Substitutions in a minibinder against a DUF3830 family protein

The target is a DUF3830 family protein from the Bacteroidota/Chlorobiota group, possibly one domain of it.

Target sequence: MTGFKIITEDKQEIRFNFYVDTAPTTSKAFIEILPFTRMFYHARVSGQEIWIDDVPPLDIIQENASVFTEPGEVVFGPMKPIRSKTSNCFGIYYGNGKGLDACNIFAKVFDADKQKLIDLGNNIWKNGSQELTITFLDS

Starting binder sequence: QPLRQSVAHRLRRLRRELEYFEREPPVSDAFIEAIIQAARRLRGGISPREYRRDAARFISLLRENGRDDSEEAQEFEAEV

All structures and outcomes here are computed, not measured, with each effect drawn from a comparison of predicted interfaces.

1. What is the verdict on the binder substitutions R10L, R13E, Y20V and R41E? Result: Very unfavourable, with much weaker predicted binding. The variant has no reliable placement. In the starting design, R13 in helix 1 forms a salt bridge with target E73 and a hydrogen bond to the target's F68 backbone. Glutamate can supply neither, though the other substitutions may contribute.

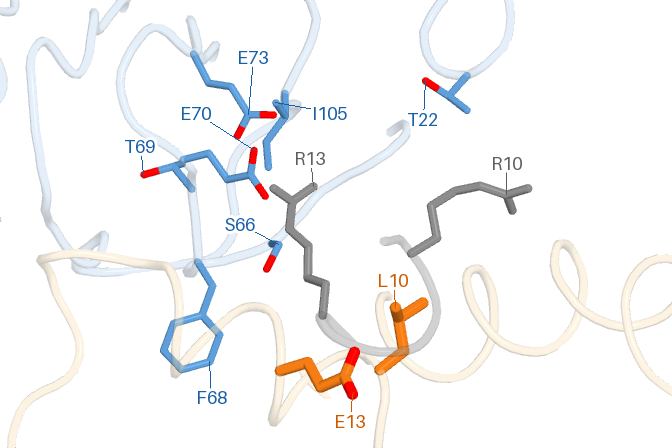
R13E and R10L, overlaid on the earlier pose near target T22, F68 and E73, with old side chains gray, new ones orange and target residues blue. Throughout, dashed lines are the polar contacts of just the one model drawn; the text counts only contacts that most of the models share.

2. Is the variant with D29E, E33Y, A38Q and R41Q expected to bind worse? Result: No, better. Along helix 2, E29 reaches target I82, Y33 adds target Q62 to its P81 contact, and Q38 hydrogen-bonds to the target's A65 backbone. The longer side chains at these positions plausibly outweigh losses such as R41's bond to target N64. All four carry forward as the baseline.

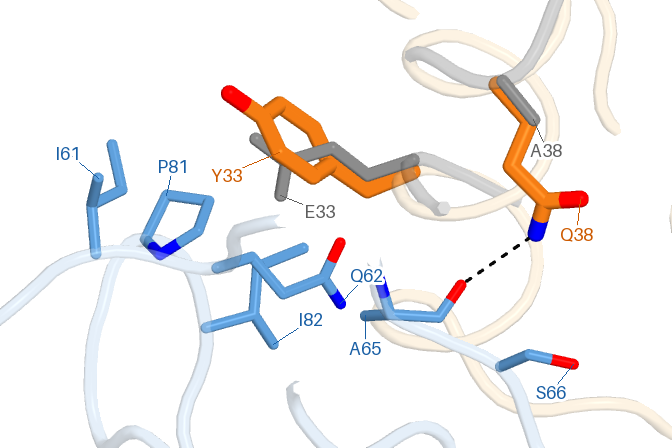
E33Y and A38Q beside target Q62, A65 and P81.

3. What do L3N, R16V, E29L and A30I do to predicted affinity? Result: They lower it sharply. In the binder's opening loop, L3 rests against target N17, Y19 and K108, whereas polar N3 keeps only K108 and bonds to the target's V109 backbone. L29 loses target I82, and I30's added contacts evidently do not compensate.

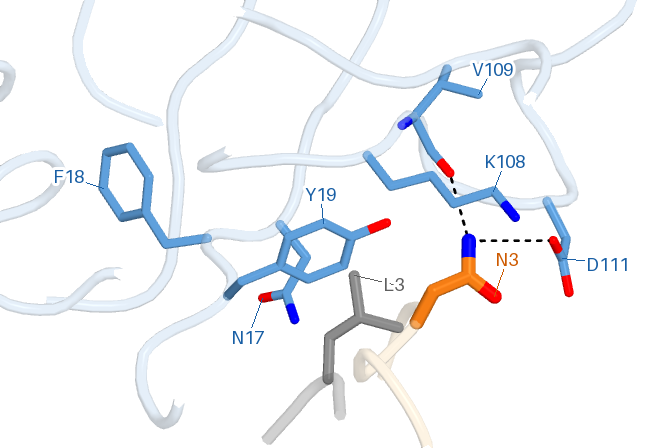
L3N near target N17, Y19, K108 and V109.

4. Do L3V, H9S, Y33D and A34N weaken predicted binding? Result: Yes, greatly. No dependable complex emerges. Shortening L3, H9 and Y33 may strip cover from target Y19, E70 and P81 respectively, but the effects cannot be separated.

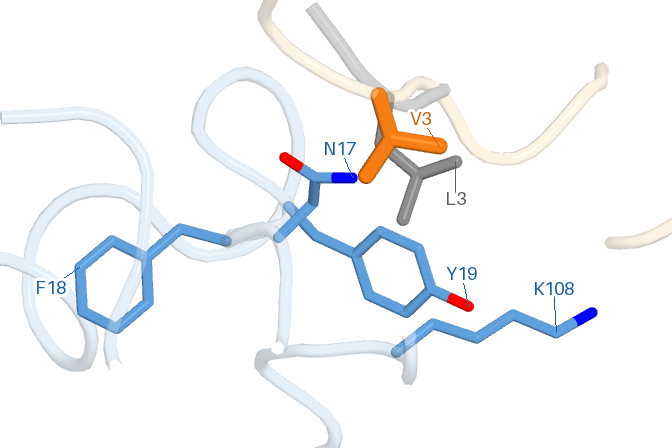
L3V near target N17, Y19 and K108.

5. What is the verdict on R13M, R16G, E29I and A30N? Result: Very unfavourable for modelled binding. Uncharged M13 touches target F68 but loses the bond to its backbone and the salt bridge to target E73, while G16 hardly reaches F68. These helix 1 losses may outweigh N30's new hydrogen bonds to target I82 and D101.

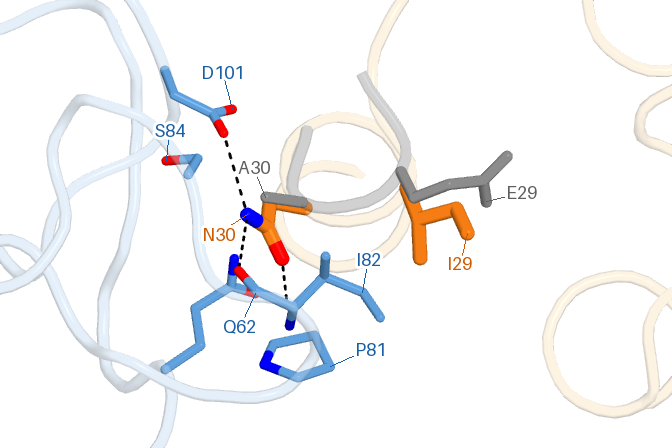
A30N and E29I beside target P81, I82 and D101.

6. Is the R4K and R13E variant expected to bind worse? Result: Yes, far worse, with no credible placement. Lysine keeps the charge that pairs binder R4 with target D21, so the likelier cause is R13E, which would set a negative charge against target E73.

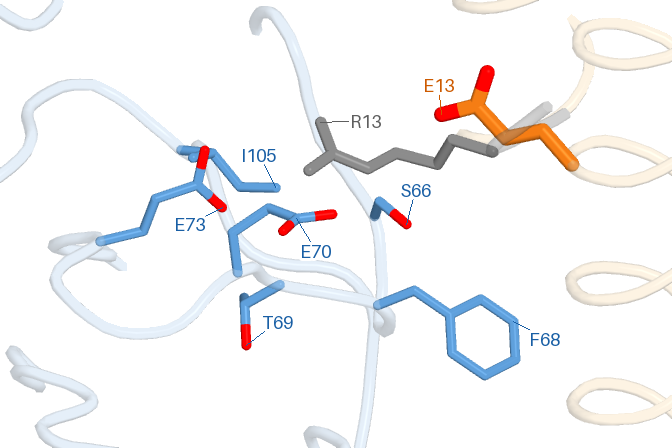
R13E, overlaid on the earlier pose near target S66, F68 and E73.

7. What do R4Y and R16V do to predicted affinity? Result: They lower it substantially. Y4 exchanges the salt bridge to target D21 for contact with target V20 and D21. V16 still touches target F68, though valine may cover the ring less well than arginine's long chain. The contacts do not fully explain the drop.

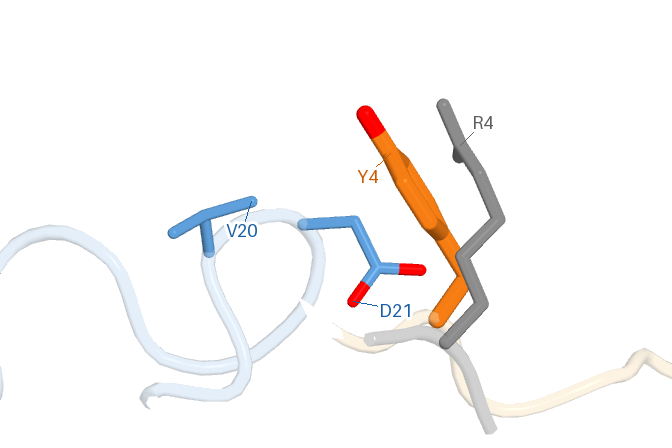
R4Y beside target V20 and D21.

8. Do Y20N and E29I weaken predicted binding? Result: Yes, markedly. Binder Y20 lies against target F68 and K98. N20 still touches F68 and hydrogen-bonds to K98, but lacks a broad aromatic face, which may matter more. I29 also loses target I82.

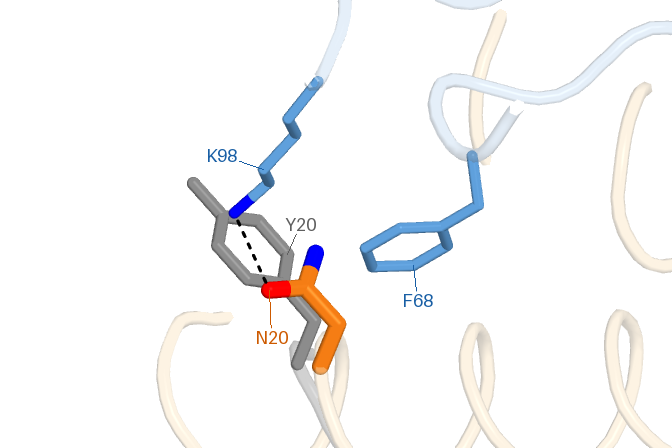
Y20N beside target F68 and K98.

9. What is the verdict on E29D, Y33L, S60R and D69Y? Result: Neutral. Predicted binding is about unchanged, and the baseline stays. D29 keeps target I82, and L33 offers a nonpolar surface to target P81 and I82, apparently an adequate substitute for tyrosine. Binder positions 60 and 69 make no lasting target contact before or after.

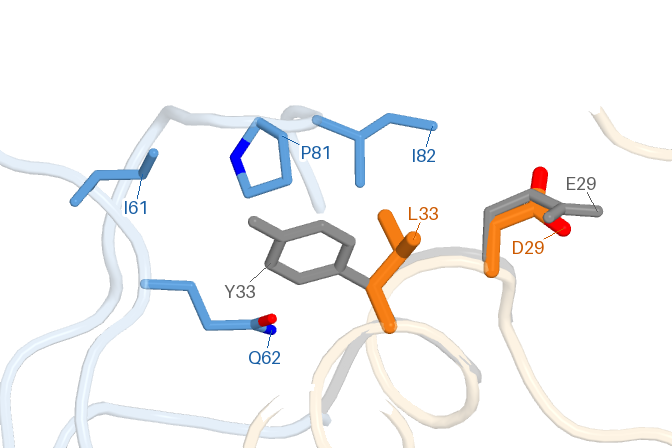
Y33L and E29D near target Q62, P81 and I82.

10. Is the variant with R13K, E17F, Y20Q and A34S expected to bind worse? Result: Yes, much worse. No trustworthy arrangement is found. Lysine preserves R13's charge but not its branched hydrogen-bonding tip. With E17 and Y20 also replaced around target F68, however, arginine's own importance is not isolated.

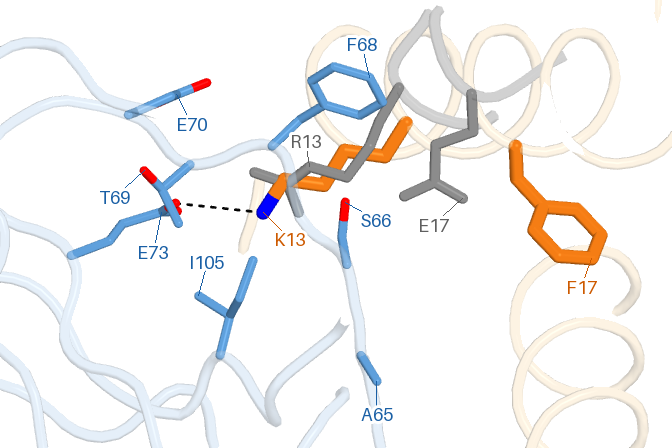
R13K and E17F near target S66, F68 and E73.

11. What do Y33E and Q38A do to predicted affinity? Result: They lower it steeply. E33 loses target Q62 and P81, and alanine has no amide to bond with the target's A65 backbone. The binder shifts, and R4's salt bridge to target D21 disappears, suggesting that helix 2 helps position the whole interface.

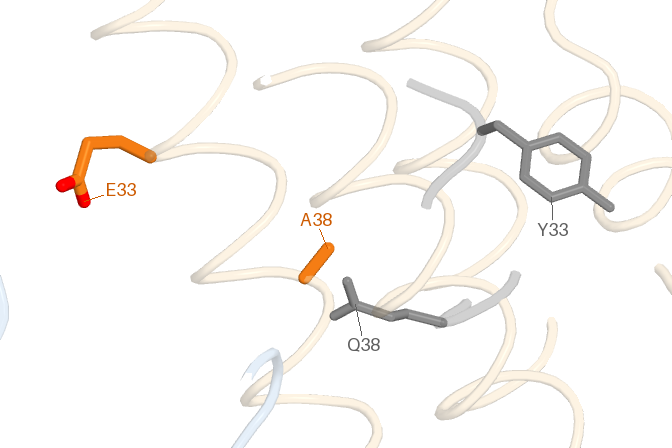
Y33E and Q38A, with the old binder overlaid on the new pose and no target residue close enough to draw.

12. Do E17S, Y20E, Y33F and Q38R weaken predicted binding? Result: Yes, severely. This is despite a salt bridge from E20 to target K98, added bonds from R38 to target N64, and F33 meeting target Q62, P81 and I82. Loss of the Y20 ring is a plausible cause, as in round 8, although R4's salt bridge to target D21 also goes.

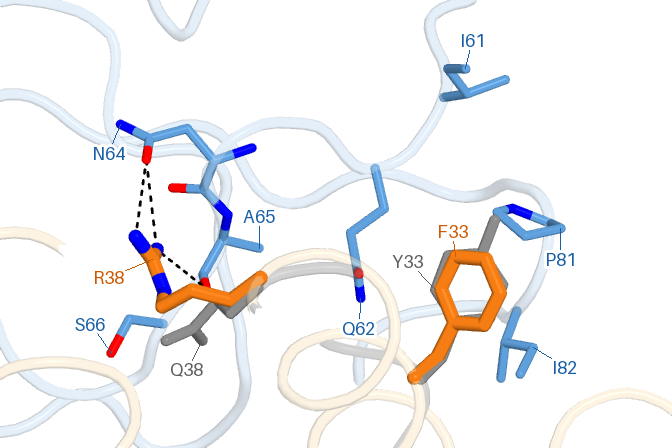
Y33F and Q38R beside target Q62, N64, A65 and P81.

13. What is the verdict on R4I and S28T? Result: Neutral, with similar predicted binding and no change of baseline. In the loop before helix 2, T28 retains a hydroxyl and the hydrogen bond to target D101, and also touches target K85. I4 gives up the salt bridge to target D21, which therefore seems dispensable.

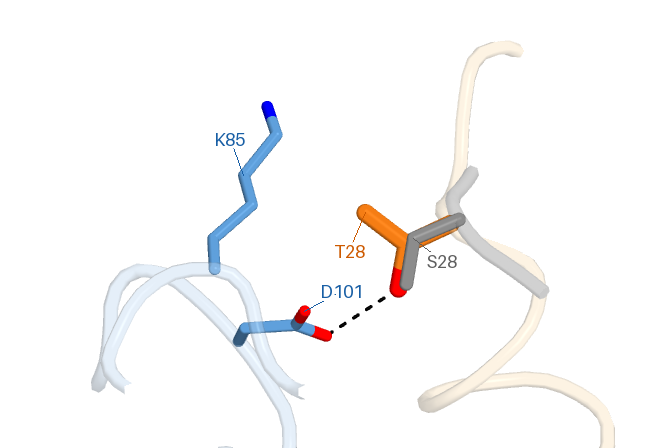
S28T beside target K85 and D101.

14. Is the variant with L3F, R4D, E17Q and Y33G expected to bind worse? Result: No, about equally, so the baseline stands. Large, nonpolar F3 keeps target N17, Y19 and K108, and Q17 still bonds to target S66. D4 hydrogen-bonds along the target's V20 to T22 backbone despite the like charge of D21. G33 only grazes target Q62, so tyrosine is not essential in this combination.

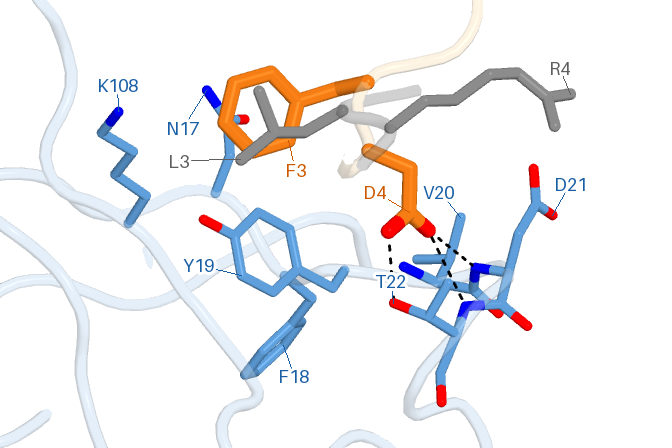
L3F and R4D near target Y19, D21, T22 and K108.

15. What do Q5E and Q37N do to predicted affinity? Result: They leave it about unchanged and are not kept. E5 preserves glutamine's shape, its contact with target Y19 and its bonds to target T22 and N64, apparently tolerating the nearby charge of target E73. N37 merely brushes target Q62.

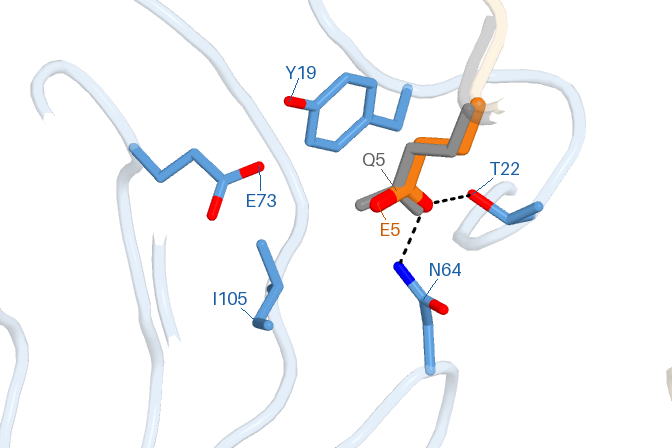
Q5E among target Y19, T22, N64 and E73.

16. Do S28K and A30R weaken predicted binding? Result: Yes, considerably. K28 trades serine's hydrogen bond to target D101 for one to the target's L100 backbone. R30 gains a salt bridge with D101 and several hydrogen bonds, including to target S84 and T86. The contacts do not explain the decline, though burying a bulky, charged group may be costly.

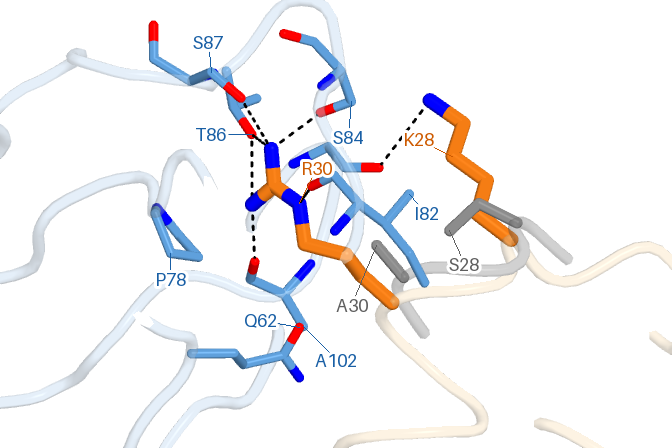
A30R and S28K near target Q62, S84, T86 and L100.

17. What is the verdict on L3E, A30H, F31N and Y33Q? Result: Unfavourable, with weaker predicted binding. E3 keeps leucine's partners but puts a charge beside target Y19. H30 and N31 bond to the target's A102 backbone, yet F31's contact with target V67 and S28's bond to target D101 are lost. Trading nonpolar contact for polar bonds may be a poor exchange here.

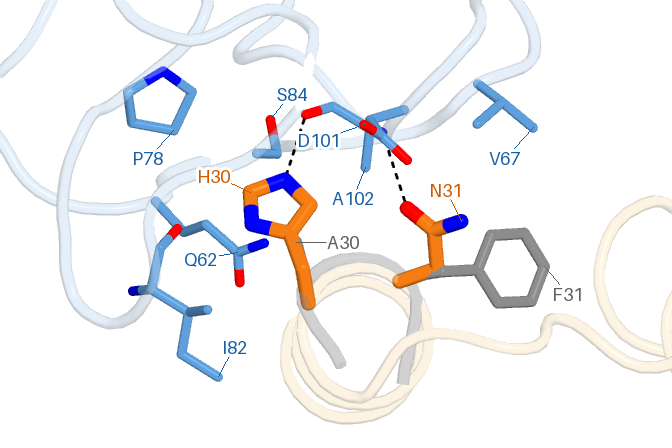
A30H and F31N near target Q62, V67, I82 and A102.

18. Is the variant with L3V, H9S, Y33E and Q38S expected to bind worse? Result: Yes, far worse. V3 no longer reaches target K108, E33 loses target Q62, and S38 seems too short to bond with the target's A65 backbone. S9's new hydrogen bond to target E70 apparently cannot offset these losses.

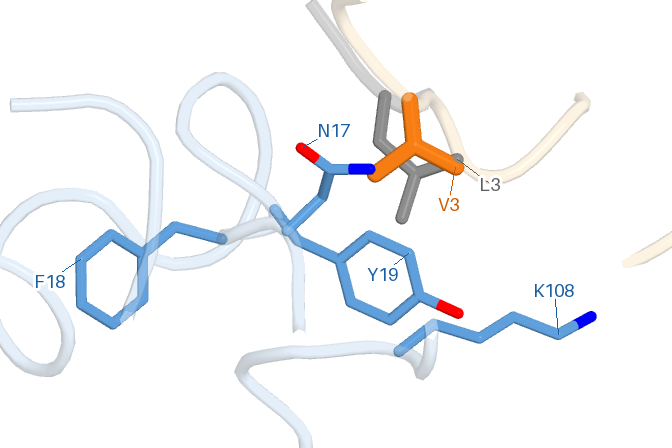
L3V near target N17, Y19 and K108.

19. What do E17S and Q38N do to predicted affinity? Result: They raise it, and both are kept. N38 holds the bond to the target's A65 backbone with a shorter amide. S17 largely withdraws from target S66 and F68, while binder R13 gains contact with target I105. A smaller neighbour may let R13 settle better, but neither substitution is tested alone.

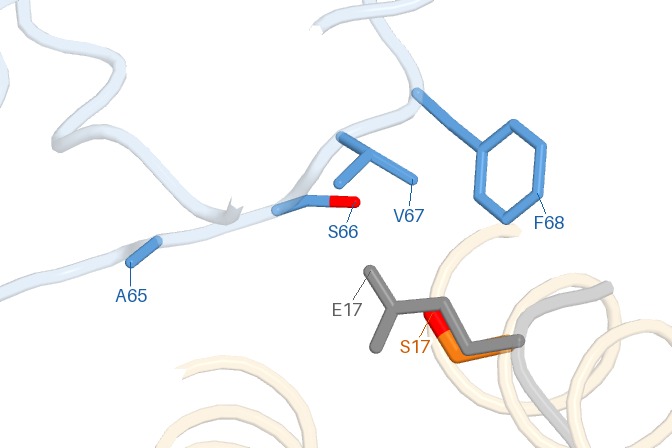
E17S near target S66 and F68.

The round 19 design is the best overall and is predicted to bind better than the start, with a confidently modelled interface. It carries E17S, D29E, E33Y, A38N and R41Q.

Final binder sequence: QPLRQSVAHRLRRLRRSLEYFEREPPVSEAFIYAIIQNARQLRGGISPREYRRDAARFISLLRENGRDDSEEAQEFEAEV

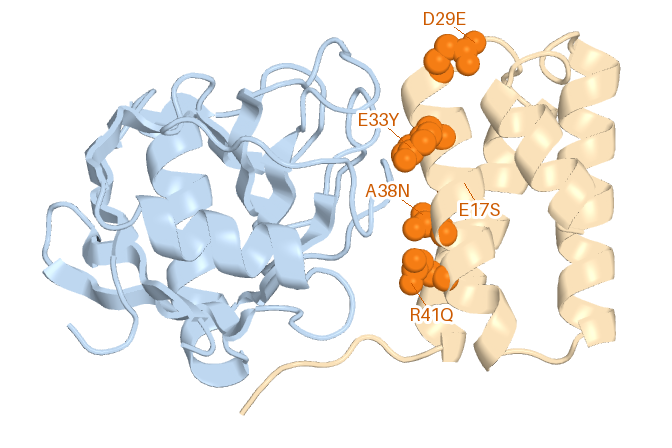
The final complex, with the target pale blue, the binder pale orange and side chains that differ from the start as orange spheres.

Because every round combines substitutions, the preferences of single positions are inferences. On binder helix 1, the predictions favour R13 bridging target E73 and the F68 backbone, with long R16 and aromatic Y20 against F68. Every variant replacing one of these fares much worse, whereas position 17 can be small. In the opening loop, they favour leucine or phenylalanine at position 3 beside target Y19 and K108, and glutamine or glutamate at 5 for target T22 and N64. Position 4 is more permissive.

Around helix 2, the predictions favour a small hydroxyl at 28 for target D101, an acidic residue at 29, alanine at 30, phenylalanine at 31 against target V67, and an amide at 38 for the target's A65 backbone. Tyrosine or leucine suits position 33 beside target P81. They argue against acidic residues at 13 or 33, short or polar ones at 3, and enlarging A30, even when that adds contacts.